The target is an HxlR-family transcriptional regulator from Sinomicrobium oceani, or possibly one domain of it: MPFSTRETSEKTNVKPVSVLFDLLGRSRAVDILWYLSSGTRTFRKLRDHCSPVSPTTLDKRLKELIQGCLIEKIPEGYALTTQGKDILEILKPLEPWATQWASMFEKP

The starting binder is a nanobody: QVQLVESGGGLVQAGGSLRLSCAASGFDISLYNMYWYRQAPGKEREWVAAISGNGKYKEYADSVKGRFTISRDNAKNTVYLQMNSLKPEDTAVYYCYVSRKREYWGQGTQVTVSA

In silico complex, binder last:
């Protein structure tokens, strides 16, 4: 998260899209969002889906995603916010693109 | 201060319809998922439906799919639950809910479906 004490460096040429990329680039972050696209999940179900992942790492990712307003905690567990749903729709076309792109460097 | 107020409950015969409203004050609902929950006597509160802030995404519990429709009117800061083909097992207090830095619940509105 770009909530560091970097005020010392400077204001702020940090673009919002760069903040988004930093958040999405954390391990498991996009994987968590994608899994939540099919419904609310408990911490345990997220841990099982993301396995292997330590509970501490998963908890930290969930807190980062909540702070970034992409997921929220509700009685049933974790759910995408409106913003989380919107960013996944923006990201959806990347899935087939990335599959094709990856074939350029896969080996038999 | 955040407040959610449900209305539109009542007594209806099986097969009938009701429309619930949840009027929100103290925040702009257009930025938040809004949820309906219900609690039948002697049972735990259960999720019923959800709608995203822009209305684009709607989700329903399996028990109500095809019978209930969630909608919103952001100009009136209000969420609705249209309940059709009501069954006695839909009898419950219905609650509006939002997670906005903390959870907020409405007071609930009673729906009673007679056989």

The site on the target spans strand residues E72, K73 and I74, loop residues P75, E76 and T81, and helix residues T82, Q83, K85, D86 and E89. Numbering is sequential along each chain, with no antibody scheme, and every residue named here from 72 to 89 is the target's; the rest are the binder's. All structures and binding outcomes come from prediction, with no measurement behind them.

At the start, the binder's N33, Y35 and S99 gather around target E72, while Y37, Y97 and W105 rest on P75. CDR2 meets the helix through S52, G53 and Y57.

What does L31G+Y32R+N33A do in the first round?

Predicted binding is greatly reduced. In CDR1, L31 and Y32 only graze the target, but N33 hydrogen-bonds to E72, T82 and the backbone of L80 and T82. Alanine cannot make those side-chain bonds, a plausible reason why the variant has no reliable pose, though the other mutations may contribute. The starting design remains the running best.

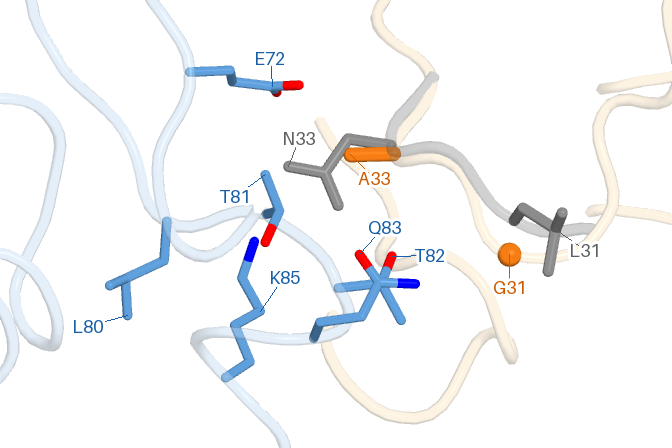
N33A and L31G are laid onto the earlier pose near target E72, T82 and Q83, with old side chains gray, new ones orange and target residues blue. These views use one predicted model apiece and draw its polar contacts as dashes; the text follows the consensus of the predictions, so the two can differ.

How does N33T+Y97F compare with the start?

It scores above it and becomes the running best. T33 keeps a hydrogen bond to target T82 and gives up asparagine's other contacts. F97 in CDR3 lies against I74 and P75 as tyrosine did, so this nonpolar patch seems not to need the hydroxyl. Binder E59 also gains a salt bridge with K85. The credit cannot be divided between the mutations.

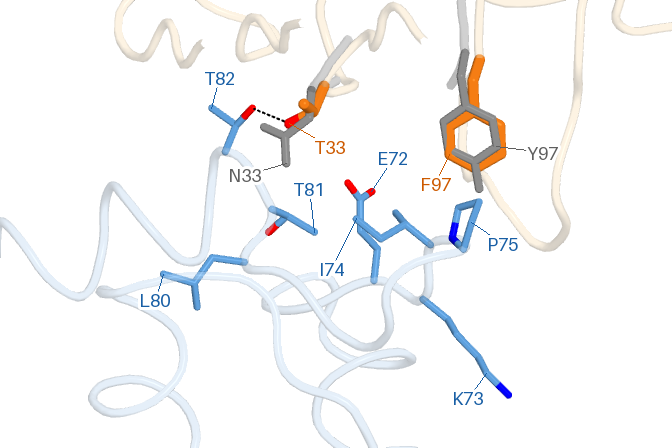
N33T and Y97F are shown with target E72, I74, P75 and T82.

What happens with G53Y?

The variant is a far poorer predicted binder. G53 in CDR2 hydrogen-bonds to target T82 through its backbone, and with tyrosine there the complex cannot be modelled with confidence. A large ring may crowd this close approach, or the loop may need a shape that glycine adopts more easily.

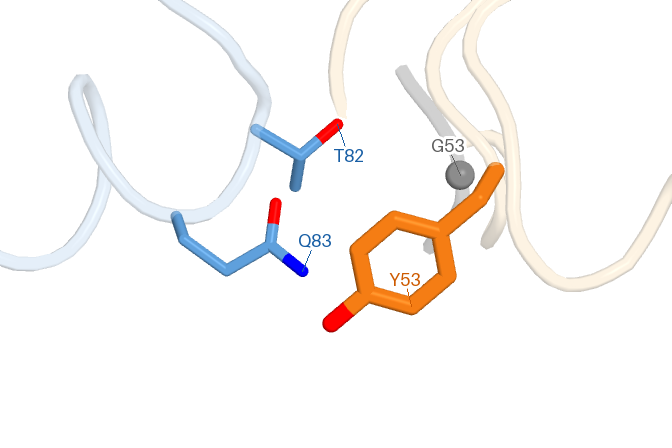
G53Y is shown beside target T82 and Q83.

How does Y57E fare?

It scores below the running best. Y57 in CDR2 lies along target K85 and E89 and hydrogen-bonds to D86 and the K85 backbone. Glutamate trades all that for a salt bridge with K85. Elsewhere, binder S52 loses its packing on T82, and the L31 backbone gains a bond to Q83. A charge pair apparently cannot replace the ring's broad contact, especially near acidic D86 and E89.

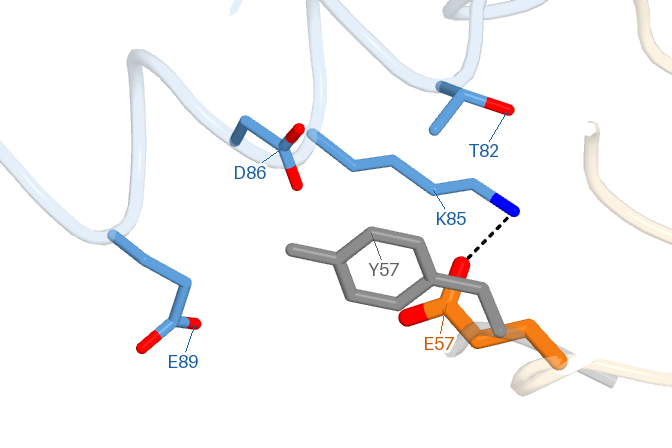
Y57E is shown with target T82, K85, D86 and E89.

What about S52Q, in the same loop?

Predicted binding falls sharply. The small S52 sits against target T82, whereas the glutamine variant has no dependable placement. The likely explanation is too little room for a longer side chain.

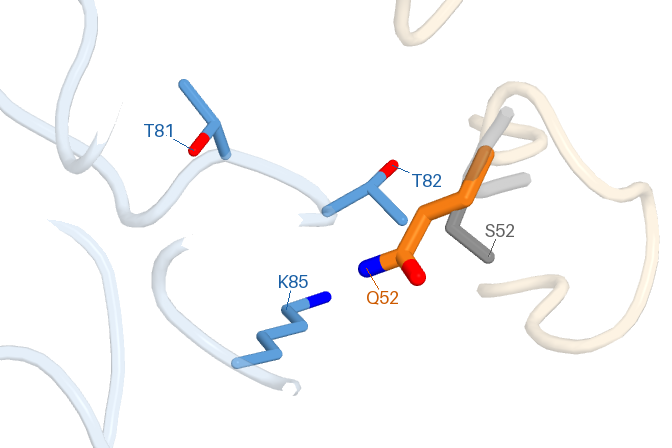
S52Q is shown near target T81, T82 and K85.

Where does Y35K+E59W+E103F land?

It lands far below the running best, without a settled pose. Y35 in CDR1 had hydrogen-bonded to target E72 and pressed against E72 and I74, E59 in CDR2 had paired with K85, and E103 in CDR3 had only brushed I74 and P75. Losing both an aromatic contact and a salt bridge could explain the result, but neither loss is tested alone here.

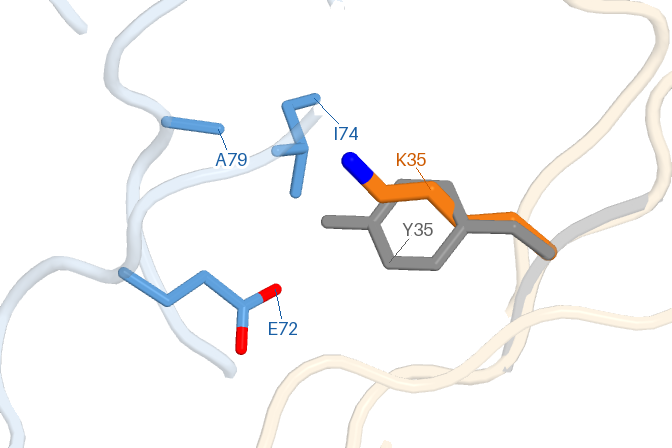
Y35K is laid onto the earlier pose beside target E72, I74 and A79.

What comes of Y32D+K56P+E59D?

This is a much poorer predicted binder, and its position on the target is uncertain. Y32 and K56 had only slight contact with target T82 and D86, respectively. Aspartate at 59 keeps the charge but may be too short to reach K85, proline may distort CDR2, and the changes make the binder more negative opposite an acidic site. Any of these could matter.

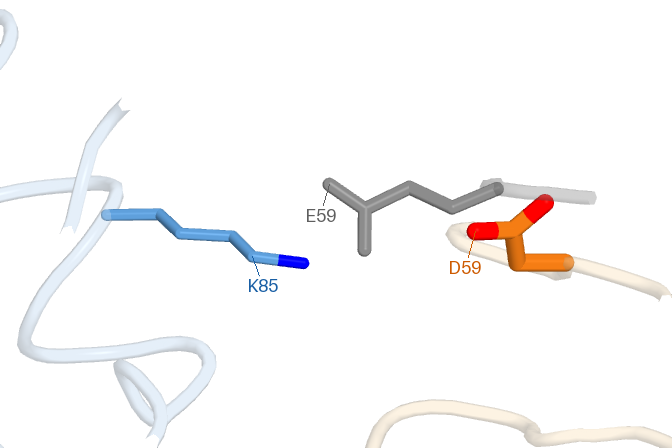
E59D is shown with target K85.

How does the pair N54D+S99D do?

It scores far below the running best and yields no trustworthy pose. N54 in CDR2 had hydrogen-bonded to target D86, while S99 in CDR3 had touched E72 and bonded to the K73 backbone. Each mutation puts a negative charge beside a target carboxylate, so repulsion is a reasonable inference.

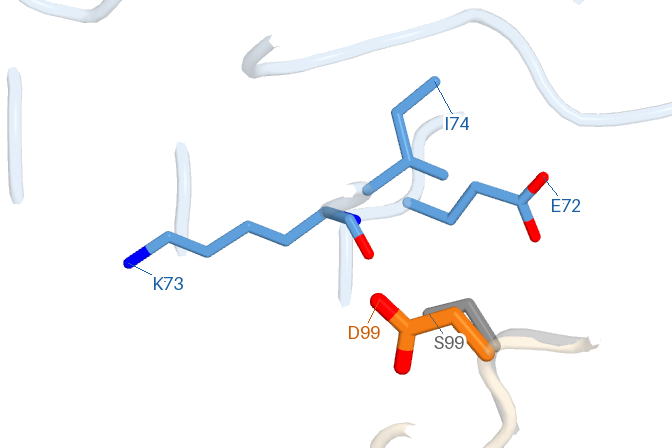
S99D is laid onto the earlier pose near target E72, K73 and I74.

What is the effect of K58A+S99V+E103Q?

Predicted binding is improved, and all three mutations join the running best. V99 still rests on target E72 but cannot make serine's hydrogen bond to the K73 backbone. Q103 now supplies that bond, where glutamate hardly met the target, and the binder's L31 backbone gains one to Q83. Position 58 in CDR2 has no lasting contact before or after. Swapping an acid for a neutral hydrogen-bond donor plausibly suits this strand, although its share of the gain is unknown.

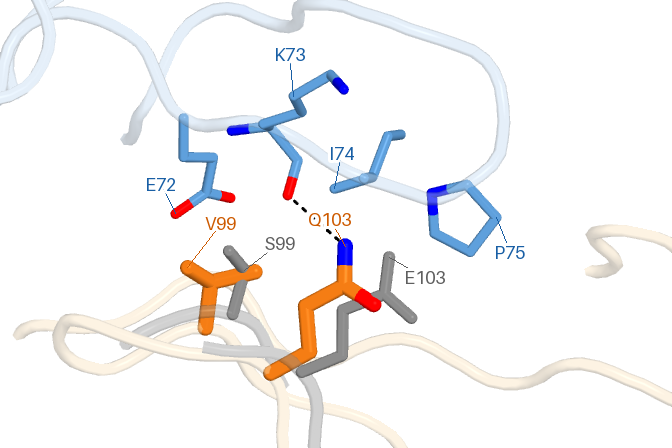
S99V and E103Q are shown along target E72, K73, I74 and P75.

What does S52G change?

The variant is a better predicted binder and takes over as the running best. Glycine has almost none of serine's contact with target T82, but binder Y57 now settles against T82 and D86. Removing the side chain may let the ring move closer, which fits the poor result with the larger glutamine.

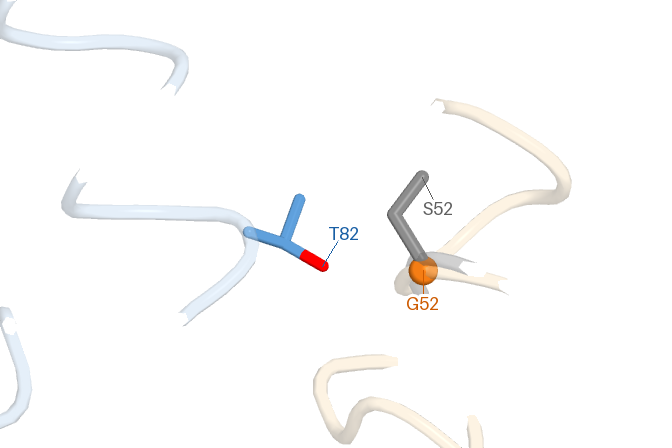
S52G is shown beside target T82.

How does G52S+K56R+F97Y turn out?

Predicted binding is heavily reduced, with no convincing pose. K56 by now forms a salt bridge with target D86, and arginine keeps its charge but alters its shape. The other mutations restore a side chain beside T82 and a hydroxyl near I74 and P75. Both of those residues appeared in earlier, well-placed designs, so the contacts do not explain a drop this large.

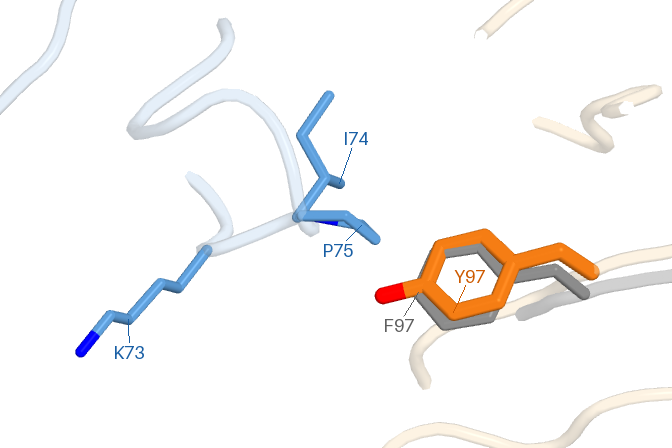
F97Y is shown with target K73, I74 and P75.

And L31Y+F97W+V99G?

It scores well below the running best, and no binding pose is clear. L31 had reached target Q83 through its backbone, F97 had covered I74 and P75, and V99 had leaned on E72. Tryptophan may be too bulky for that patch, and glycine removes packing and may loosen CDR3, but no single mutation can be blamed.

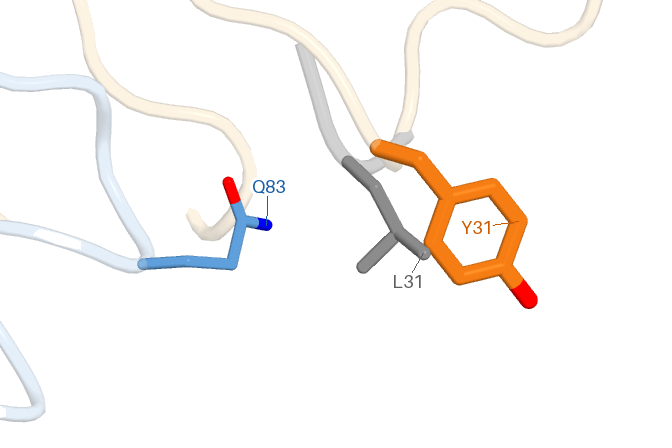
L31Y is laid onto the earlier pose next to target Q83.

What is the outcome of Y35W+G53S?

The result is a far poorer predicted binder that cannot be placed reliably. Tryptophan lacks the hydroxyl that Y35 offers target E72 and needs more room beside I74. Serine adds a side chain where the G53 backbone meets T82. Either could be responsible, and the latter echoes G53Y.

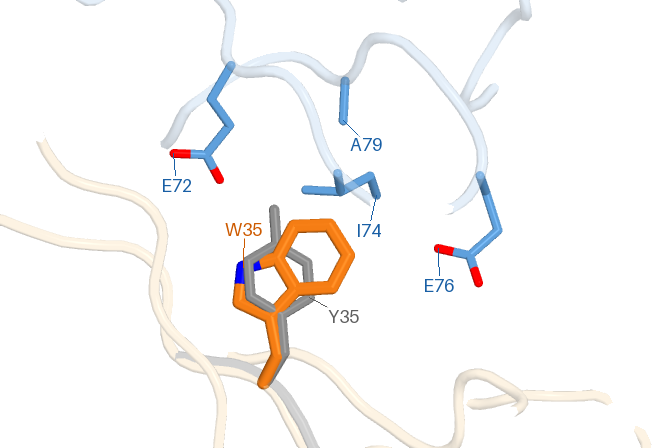
Y35W is laid onto the earlier pose among target E72, I74, E76 and A79.

How does T33N+F97Y+V99T measure up?

It scores far below the running best. The variant does keep a pose, with N33 regaining its hydrogen bonds to target E72 and the backbone of L80 and T82. Y97 still covers I74 and P75 and T99 still touches E72, but binder Q103 loses its bond to the K73 backbone. That loss may contribute, as may the cost of burying extra polar groups. A richer hydrogen-bond network does not guarantee better predicted binding.

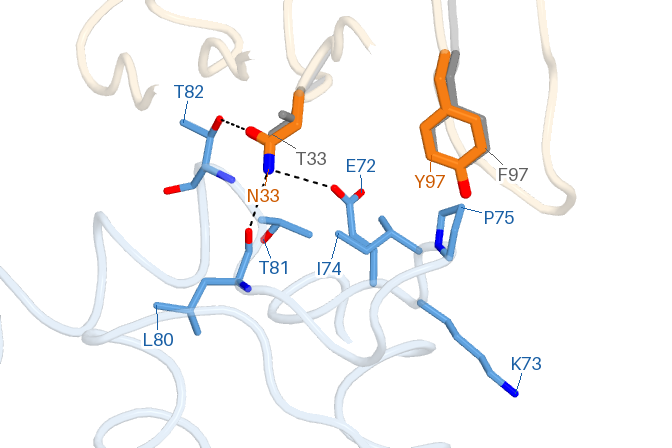
T33N and F97Y are shown with target E72, I74, P75, L80 and T82.

What does L31N do on its own?

Predicted binding is essentially unchanged, and the running best keeps leucine. Both residues hydrogen-bond to target Q83 through the backbone, which probably explains why the side chain matters little in this swap.

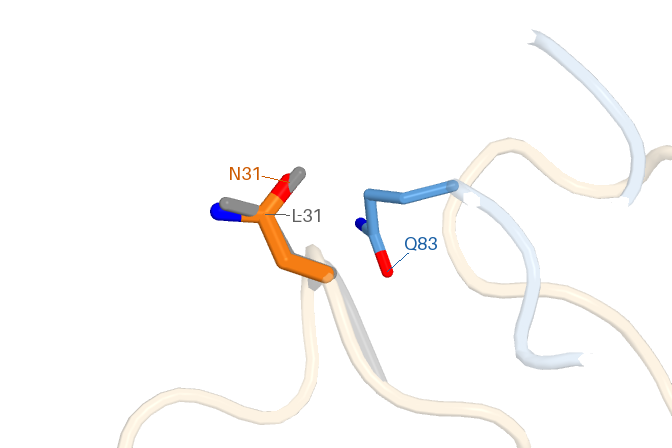
L31N is shown next to target Q83.

What happens when the only mutation is F97I?

Predicted binding drops steeply. Phenylalanine lies against target I74 and P75, whereas isoleucine makes no persistent contact. Binder Q103 picks up packing on both, without making up the difference. Being hydrophobic seems insufficient here: the position appears to need the ring's reach and flat face.

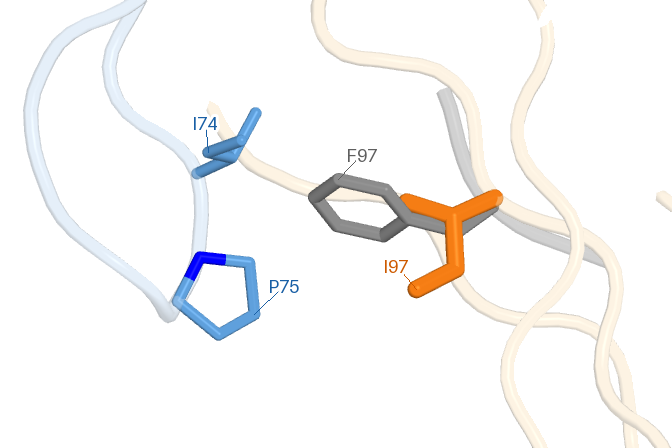
F97I is shown with target I74 and P75.

How does T33A+G52S+F97Y perform?

It is a much poorer predicted binder, lacking a credible pose. Alanine removes the T33 hydrogen bond to target T82, serine refills the space beside T82, and tyrosine adds a hydroxyl by I74 and P75. G52S and F97Y also appeared together in an earlier steep loss, so the missing bond need not be the cause.

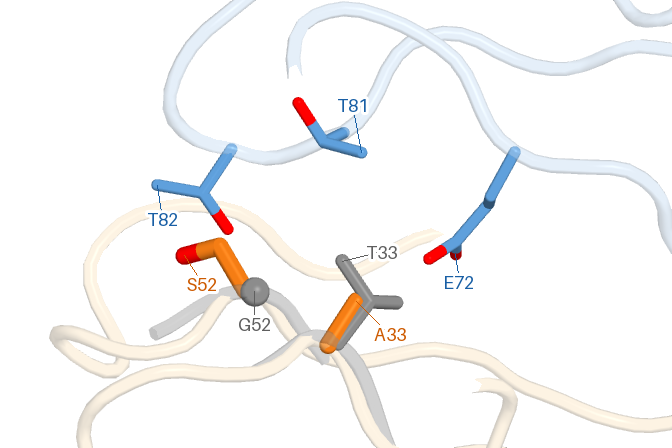
T33A and G52S are laid onto the earlier pose near target E72, T81 and T82.

What follows from R100Y?

It scores above the running best and is carried forward. Neither arginine nor tyrosine at this CDR3 position stays in contact with the target, so the contacts do not explain the gain. An effect on loop shape is possible.

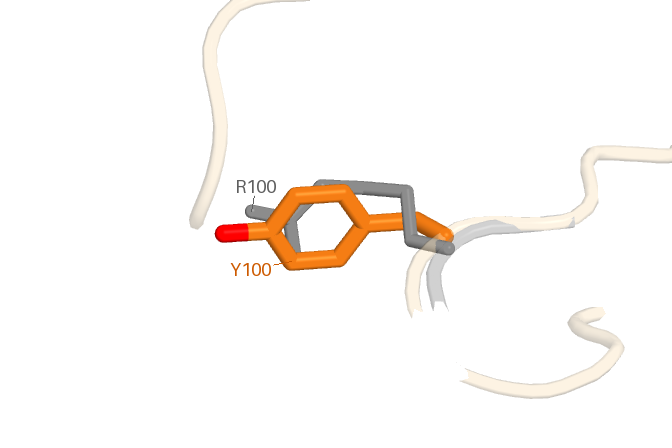
R100Y is shown, with no target residue close enough to be drawn.

What does E59W do by itself?

Predicted binding is greatly reduced. Tryptophan cannot form the salt bridge that E59 makes with target K85, and the pose becomes uncertain. The lost charge, the added bulk or both may be at fault, and this mutation could account for much of the earlier result with Y35K+E59W+E103F.

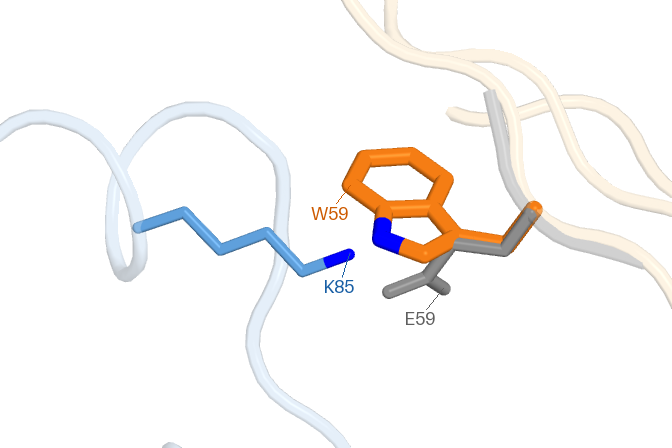
E59W is laid onto the earlier pose beside target K85.

The best design overall carries N33T+S52G+K58A+Y97F+S99V+R100Y+E103Q. It is a far better predicted binder than the start, and its interface is modelled with confidence.

Its sequence is: QVQLVESGGGLVQAGGSLRLSCAASGFDISLYTMYWYRQAPGKEREWVAAIGGNGKYAEYADSVKGRFTISRDNAKNTVYLQMNSLKPEDTAVYYCFVVYKRQYWGQGTQVTVSA

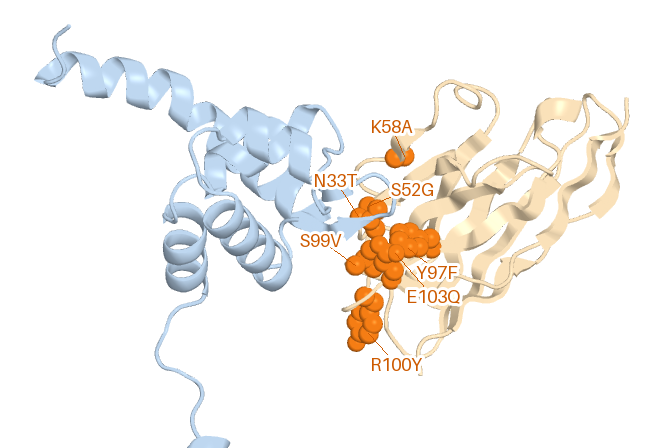
The final complex shows the target in pale blue, the binder in pale orange and the side chains that differ from the start as orange spheres.

So what does this target want from a binder?

Over target I74 and P75, the predictions favor aromatic packing, with phenylalanine at binder position 97, supported by Y35 and the framework residues Y37 and W105. Y35 and Y37 also hydrogen-bond to target E72 and E76. Along the strand, the favored combination is neutral, with V99 against E72 and Q103 bonding to the K73 backbone.

Around target T82, the predictions favor small residues: threonine at 33 for its hydrogen bond, and glycine at 52 and 53. Further along the helix they favor the Y57 ring, flanked by complementary charges, with binder K56 facing D86 and E59 facing K85. Position 31 works through its backbone and accepts leucine or asparagine, while tyrosine at 100 is preferred for reasons that remain unclear.

The predictions argue most directly against bulk at 52 or 53, swapping the ring at 57 for glutamate or the ring at 97 for isoleucine, and tryptophan at 59. On the weaker evidence of combined mutations, they also discourage replacing Y35 or placing new acids beside target E72 and D86.